A long, exposed helix is an awkward thing to grip: its nonpolar side chains form a narrow stripe among polar and charged ones, and a binder has to cover the former without stranding the latter away from water. That is the problem posed by this site on DAD1, a subunit of the DASH complex from Kazachstania. Nothing here is measured; all structures and outcomes are computed predictions.

Target sequence: MSASNLIEPSHNIEVEDSDSKTELSSTDKYFLEQRNVILQDINNTMDSILNGLNELNISLENSIAVGKEFESISLLWKNFYNELEENVEGEDDGIDNNM

Starting design, an 80-residue minibinder: MSELELLKELLKIVKELIKATEEAIEEVEENGDDGEEGKEIEKALKKILKLFKKLEKQIEKLINLVEKYIAEKKKEKANA

This is the structural model for those sequences.
Amino acid sequence: MSASNLIEPSHNIEVEDSDSKTELSSTDKYFLEQRNVILQDINNTMDSILNGLNELNISLENSIAVGKEFESISLLWKNFYNELEENVEGEDDGIDNNM
Amino acid sequence: MSELELLKELLKIVKELIKATEEAIEEVEENGDDGEEGKEIEKALKKILKLFKKLEKQIEKLINLVEKYIAEKKKEKANA
Repeated sequence: MSASNLIEPSHNIEVEDSDSKTELSSTDKYFLEQRNVILQDINNTMDSILNGLNELNISLENSIAVGKEFESISLLWKNFYNELEENVEGEDDGIDNNM
Repeated sequence: MSELELLKELLKIVKELIKATEEAIEEVEENGDDGEEGKEIEKALKKILKLFKKLEKQIEKLINLVEKYIAEKKKEKANA
């Protein structure tokens, strides 16, 4: 072995074949390998979802910000319009504080 | 909480997110807003829907793997 990796210096070389009940069985090895692959796939998909949600949040914030700004302007307009129609200067407030 | 229980709870939440995302897409389409911001929101929602469905399949695959492993280990114990 060029010893690039005696990754498991214990009994792995002899036992890989098979039937060693004192080490990871073929079932255990297959499970751990597949589980790790699927977990990595899930993690990558989670990262993609987080990125997509961030882009969505930015798009929604732009739309929400515009809506809230217009809502504020609309409310200001309604107060102005109602005061104009009711001649607010002359109402109960007007006599209390005509100025 | 075991890994299997956690995965099943996560799957339930992902299925709920898929349904909520589908409903959000329908609302955006029904609003008839053809503005560019409306189209960007719809595009982003459809992308997220695809990713949630992919995640659902990945979690289901892992649940199935874990259940098979547990069943196999139970057979090994019963035979030992």

The starting design meets the target mainly through its second helix. Binder I41, L45 and I48 cover the target from L60 to G52, while binder L51, F52, L55 and Q58 cover I49 to D41. Binder K61, L62, L65 and V66 continue along the target as far as F31. Target D28 accepts a hydrogen bond from binder Y69 and pairs with binder K73, and E3, on the binder's first helix, forms a salt bridge with target R35.

Round 1 combines E37D, L51G, L65F and E76L, and the variant's predicted engagement with the target fades. Glycine removes the side chain that lay against target S48 and I49, and phenylalanine puts a larger ring where leucine met target F31, Q34 and R35. Either could be costly, but the variant cannot be placed reliably on the target, so the cause stays open.

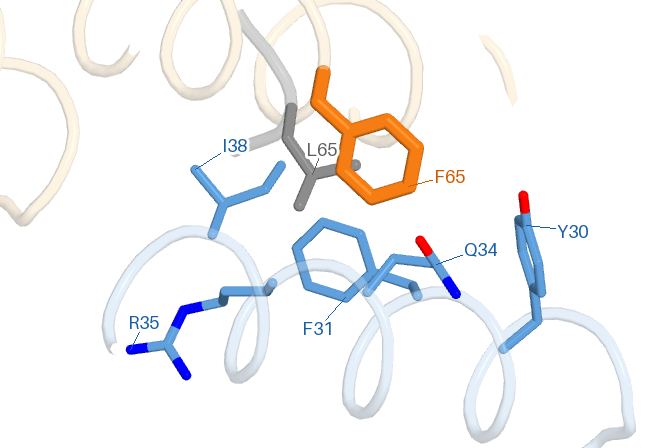
L65F near target F31, Q34 and R35, with the old side chain in gray, the new one in orange and target residues in blue. These views use one predicted model apiece and draw its polar contacts as dashes; the description keeps to bonds found in a majority of the models.

Round 2 tries L45V, L51I, Y69P and E72L. Binding-wise, the variant is predicted to be impaired. Proline gives up the tyrosine's hydrogen bond to target D28 and tends to break helices, while valine shortens a side chain that reached target L56. These are plausible causes only, since no dependable binding geometry emerges.

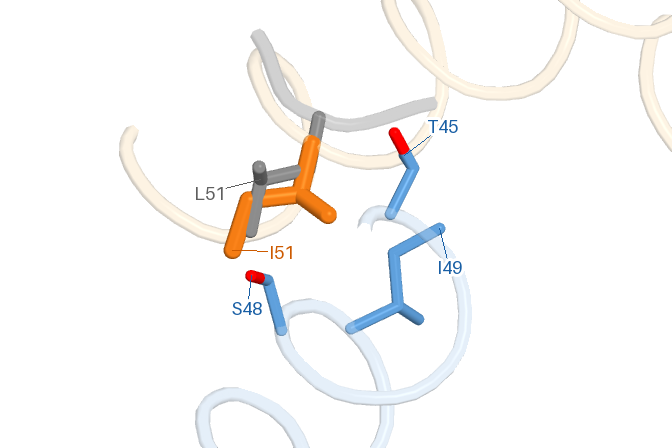
L51I beside target T45, S48 and I49, with the variant laid onto the earlier pose.

If E3P, K47P, L65Y and E72Q are engineered into the binder, as in round 3, the target is expected to find it a looser partner. E3P removes the charge that paired with target R35, and K47P puts a proline within the main binding helix. The variant's placement is uncertain, so the part played by tyrosine at 65 is unknown. The starting design stays.

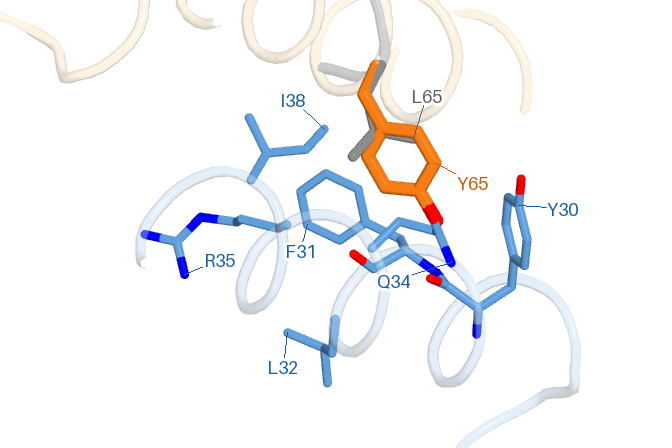
L65Y near target F31, Q34, R35 and I38, superposed on the earlier pose.

Round 4 tests F52Y alone. Predicted verdict: a gain. The ring still rests on target I49, and the tyrosine now also meets target F70 and hydrogen-bonds to the backbone of target V66. The added hydroxyl probably helps by finding a polar partner without sacrificing aromatic packing. F52Y is carried forward.

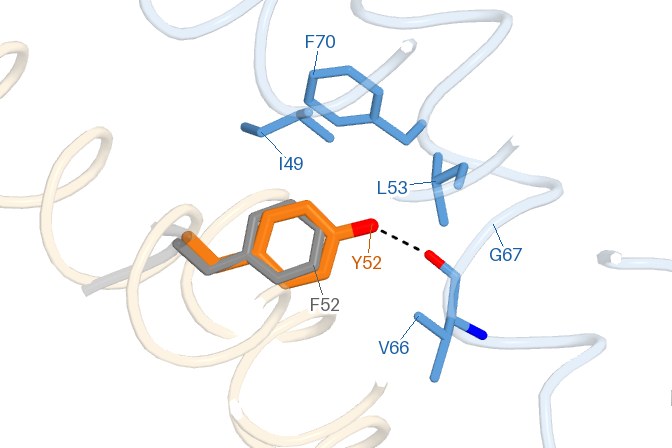
F52Y among target I49, L53, V66 and F70, with the old binder laid onto the new pose.

In round 5, the computed effect of K43R, A44I and L51D on binding is favorable. Binder R43 forms a salt bridge with target E55, where lysine had no lasting contact. Isoleucine at 44 reaches target E55 as well as L56, and aspartate at 51 replaces packing against target S48 with a hydrogen bond while staying against target I49. Each seems suited to the partly polar edge of the stripe, though none can be credited separately. All three are kept.

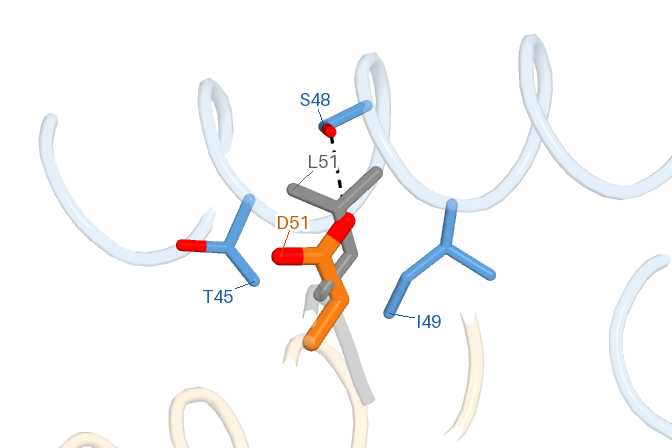
L51D beside target T45, S48 and I49.

With Y69T, E72M and K77M in round 6, modelled engagement fades sharply. Threonine at 69 still touches target F31 but loses the packing with target T27 and D28 and the hydrogen bond to D28. Neither methionine makes a substantial contact, and a new one between binder L10 and target I73 does not compensate. Loss of the tyrosine is the likeliest cause.

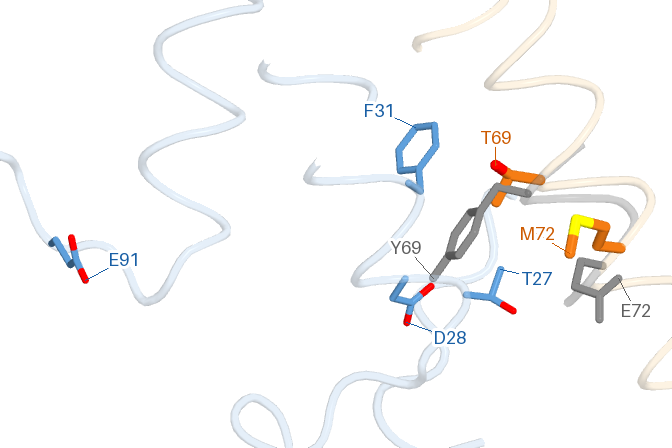
Y69T and E72M near target T27, D28 and F31.

Round 7 brings L17P, A20I, K54L and E72I, and predicted binding is improved. Binder L54 and I72 settle against target T45 and T27 respectively, which the charged originals only grazed; a threonine's methyl group is a reasonable partner for such side chains. Meanwhile the first helix gives up packing against target F70, I73 and F80. Better coverage by the second helix may outweigh that loss, and nothing shows that the proline itself helps. All four substitutions enter the best design so far.

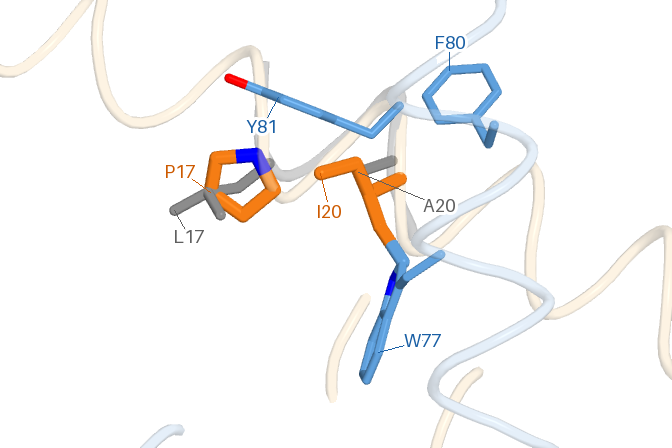
L17P and A20I with target W77, F80 and Y81, the old binder superposed on the new pose.

Given E23M, I41N and V66I in round 8, the binder is expected to be a looser partner. Asparagine at 41 loses the isoleucine's light contact with target L56, S59 and L60. The binder also docks differently, with its residue 66 against target F80 instead of F31. A polar residue may suit the leucine-rich end of the stripe poorly, but the rearrangement obscures individual effects.

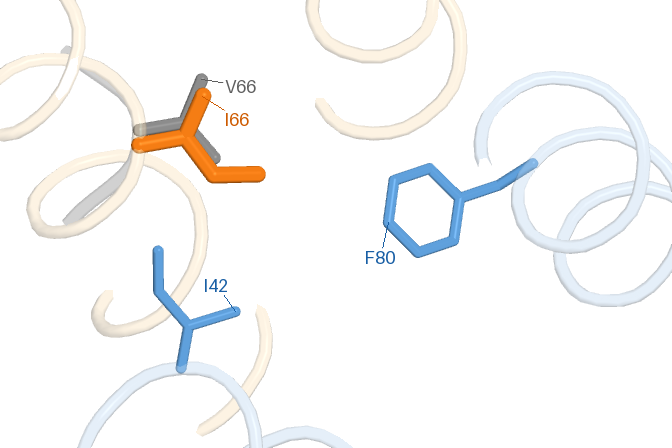
V66I with target I42 and F80, the old binder superposed on the new pose.

Round 9 tests E3R, E40R, I44S and I48R. Predicted verdict: a heavy loss. The isoleucines had covered target G52, L53, E55 and L56. In the altered pose, binder S44 has no stable partner, binder R48 reaches target S59 and L60, and binder R3 pairs with target E83 where glutamate had paired with target R35. The new polar contacts apparently cannot replace the nonpolar cover.

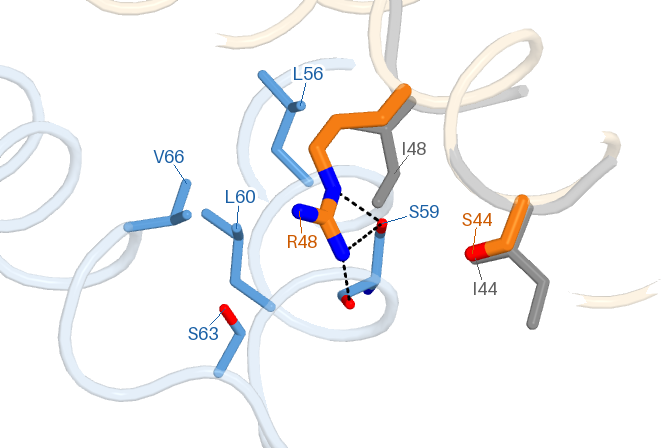
I48R and I44S near target L56, S59 and L60, with the old binder laid onto the new pose.

In round 10, the computed effect of K12A, K19A and E23A is about neutral. These first-helix positions make no persistent contact with the target before or after, and alanine is comfortable in a helix, which may explain the tolerance. The substitutions are not kept.

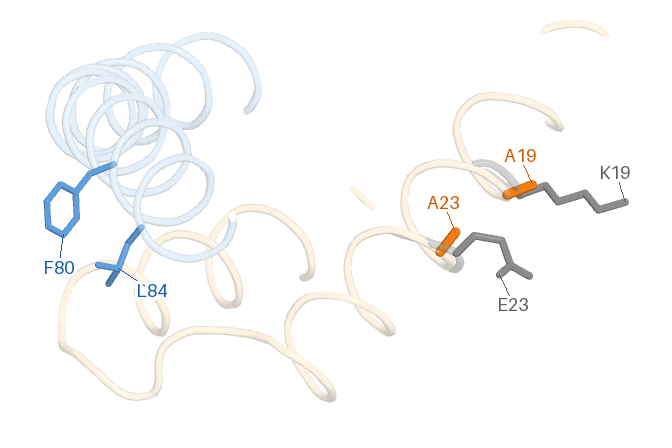
K19A and E23A with target F80 and L84.

Round 11 makes the single substitution M1P, and predicted engagement weakens. The residue lies in a loop at the binder's N terminus, where neither methionine nor proline holds on to the target. The contacts do not explain this result.

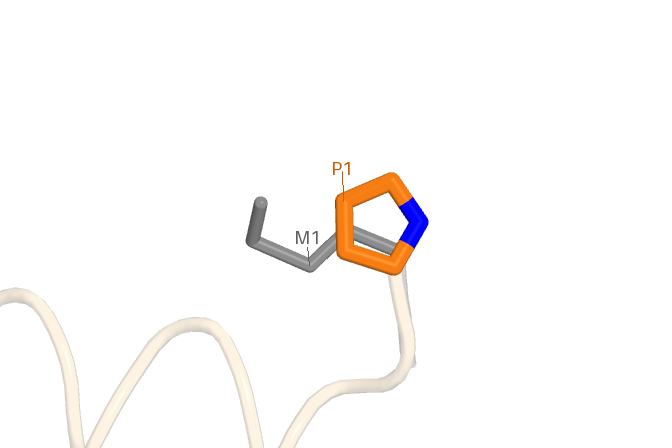
M1P, with no target residue near enough to be drawn.

Round 12 combines E40D, I44Y, I48V and L65V. Binding-wise, the modelled variant is severely impaired. The valines shorten side chains that covered separate parts of the target, around L53 and around F31, and tyrosine adds bulk where isoleucine met target E55 and L56. Packing may suffer at both ends, though there is no trustworthy pose to confirm it.

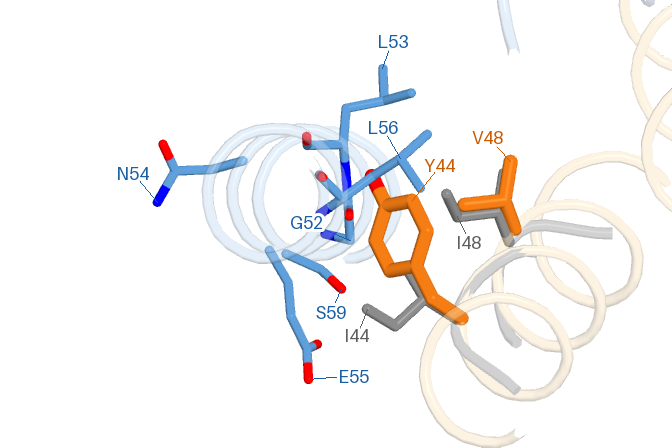
I44Y and I48V near target G52, L53, E55 and L56, superposed on the earlier pose.

If I20V, L65R and Y69N are built in, as in round 13, the target is predicted to find the binder a much looser partner. Arginine at 65 only brushes the area around target F31 and Q34 where leucine sat snugly. Asparagine at 69 keeps target F31 but loses T27 and D28, and binder I72 also leaves target T27. Binder position 20 stays out of contact, so the damage probably comes from the other two.

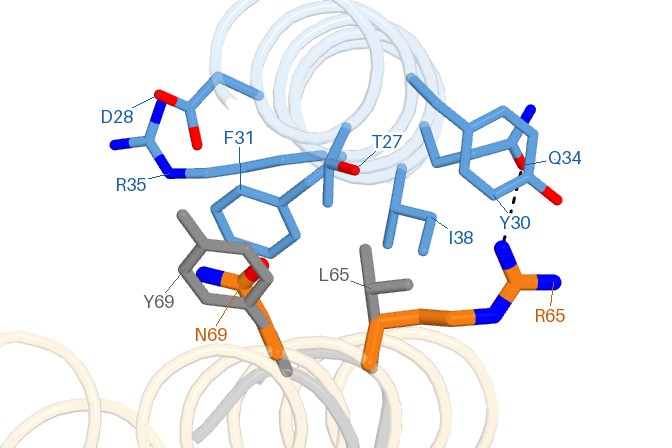
L65R and Y69N near target T27, D28, F31 and Q34.

Round 14 tests Y52I, L65M and I72R. Computed verdict: a large loss. Isoleucine at 52 still meets target I49, by now the tyrosine's only steady partner, and methionine at 65 keeps the leucine's contacts and adds target I38. Binder L55 gains target T45, but neither binder R72 nor Y69 packs against target T27. Uncovering that threonine may matter, although the contacts account poorly for so large a drop.

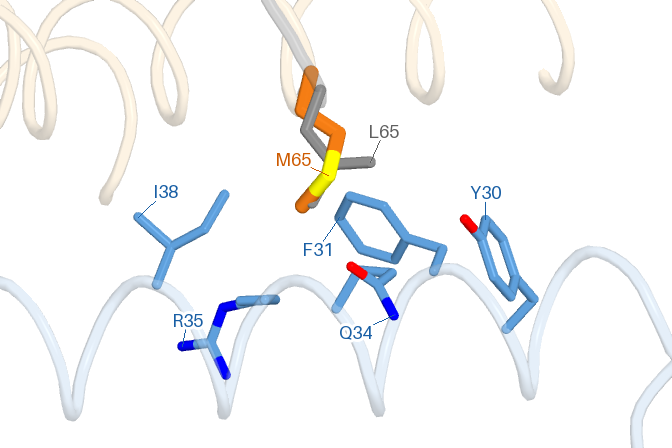
L65M among target F31, Q34, R35 and I38.

In round 15, the predicted effect of I41Y and K47N is strongly detrimental. Asparagine loses the salt bridge that binder K47 makes with target E55 in the best design so far, and tyrosine loses the isoleucine's glancing contacts around target L60. The binder adopts a different pose, which could reflect the lost charge, the added bulk or both.

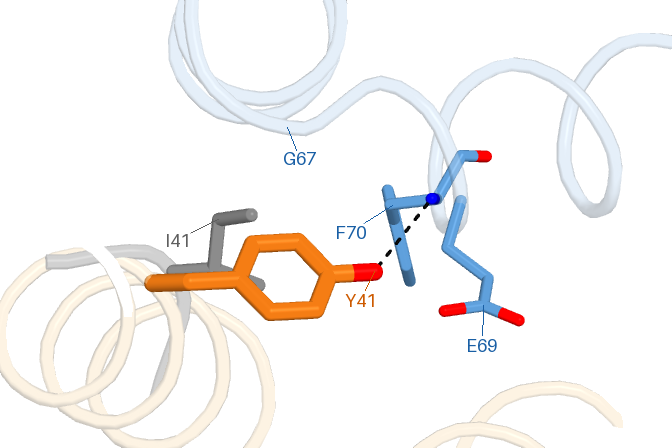
I41Y with target G67, E69 and F70, the old binder superposed on the new pose.

With I20V, E27R and Y69L in round 16, engagement is expected to fall steeply. Neither first-helix position has a lasting target contact before or after. Leucine at 69 cannot hydrogen-bond to target D28 through its side chain, and in a changed pose it lies against target R35 and I38. This suggests that the tyrosine helps fix the binder's position along the helix.

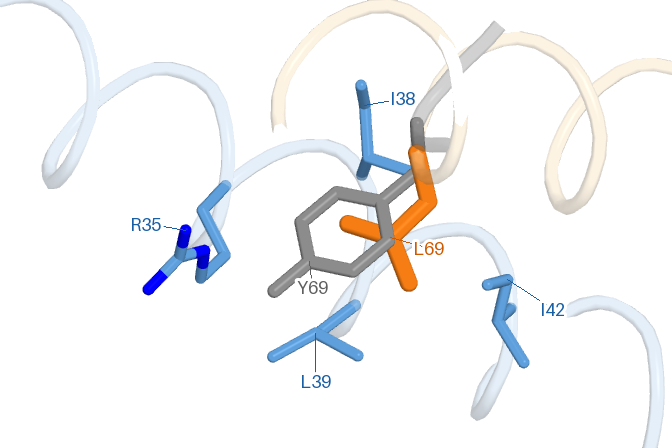
Y69L near target R35, I38, L39 and I42, with the old binder laid onto the new pose.

Round 17 pairs L7E with K68N, and modelled binding is improved. Neither position contacts the target consistently in either design. The pose shifts, so that binder E40 no longer sits near the like-charged target E55, and binder L62 leaves target L39. Reduced repulsion may contribute, but no direct contact explains the gain. Both substitutions are kept.

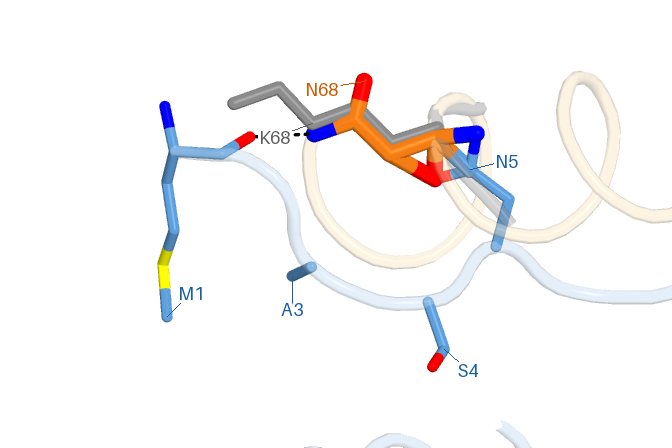
K68N with target M1, A3, S4 and N5, the old binder superposed on the new pose.

If V66T is introduced, as in round 18, the target is expected to find the binder an essentially unchanged partner. Threonine resembles valine in shape but is more polar, and it only skims target F31 where valine packed against it. That particular contact seems to contribute little. The substitution is not kept.

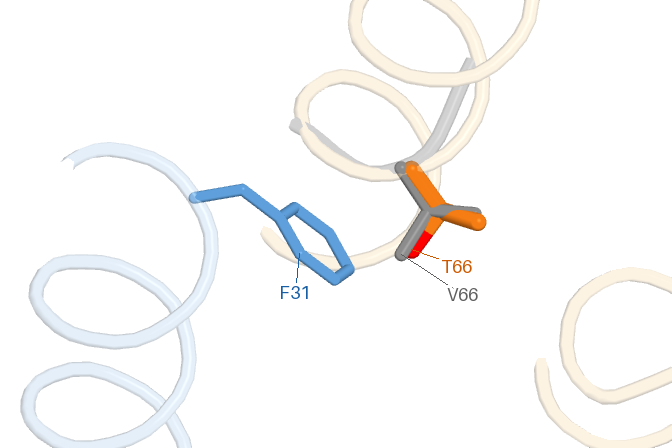
V66T beside target F31, with the old binder laid onto the new pose.

The best design overall is the one from round 17, carrying L7E, L17P, A20I, K43R, A44I, L51D, F52Y, K54L, K68N and E72I. It is predicted to bind far better than the starting design, and its interface is modelled with confidence.

Final design: MSELELEKELLKIVKEPIKITEEAIEEVEENGDDGEEGKEIERILKKILKDYKLLEKQIEKLINLVENYIAIKKKEKANA

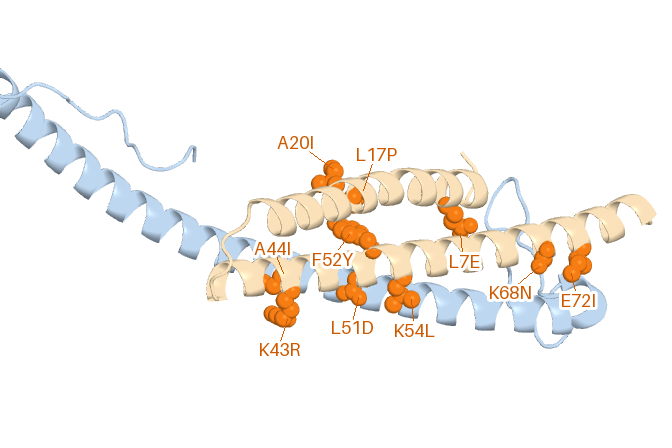
The whole final complex, with the target in pale blue, the binder in pale orange and side chains that differ from the start as orange spheres.

The predictions favor a long helix that covers the target's stripe from T27 to L60. Aliphatic side chains carry most of it: binder I41, I44, L45 and I48 over target L53, L56 and L60; binder L55 against target I42, M46 and I49; and binder L62 and L65 along target F31 to I38. Tyrosine is preferred to phenylalanine at binder position 52, the only gain traced to a single substitution. Nonpolar residues at binder 54 and 72, facing the target's threonines, are supported as part of a group.

At the edges, the favored design matches polar partners. Binder R43 and K47 pair with target E55, binder D51 and Q58 hydrogen-bond to target S48 and T45, and binder E3 pairs with target R35. Binder Y69 and K73 hold target D28, with the tyrosine also lying against target T27 and F31.

The predictions argue against replacing binder I41, I48, L65 or Y69, and against prolines in the second helix. Every variant with such a change fares worse, though always in the company of other substitutions. Extra contacts deserve caution too: variants that gain new ones while losing their hold on either end of the stripe are predicted to bind more weakly.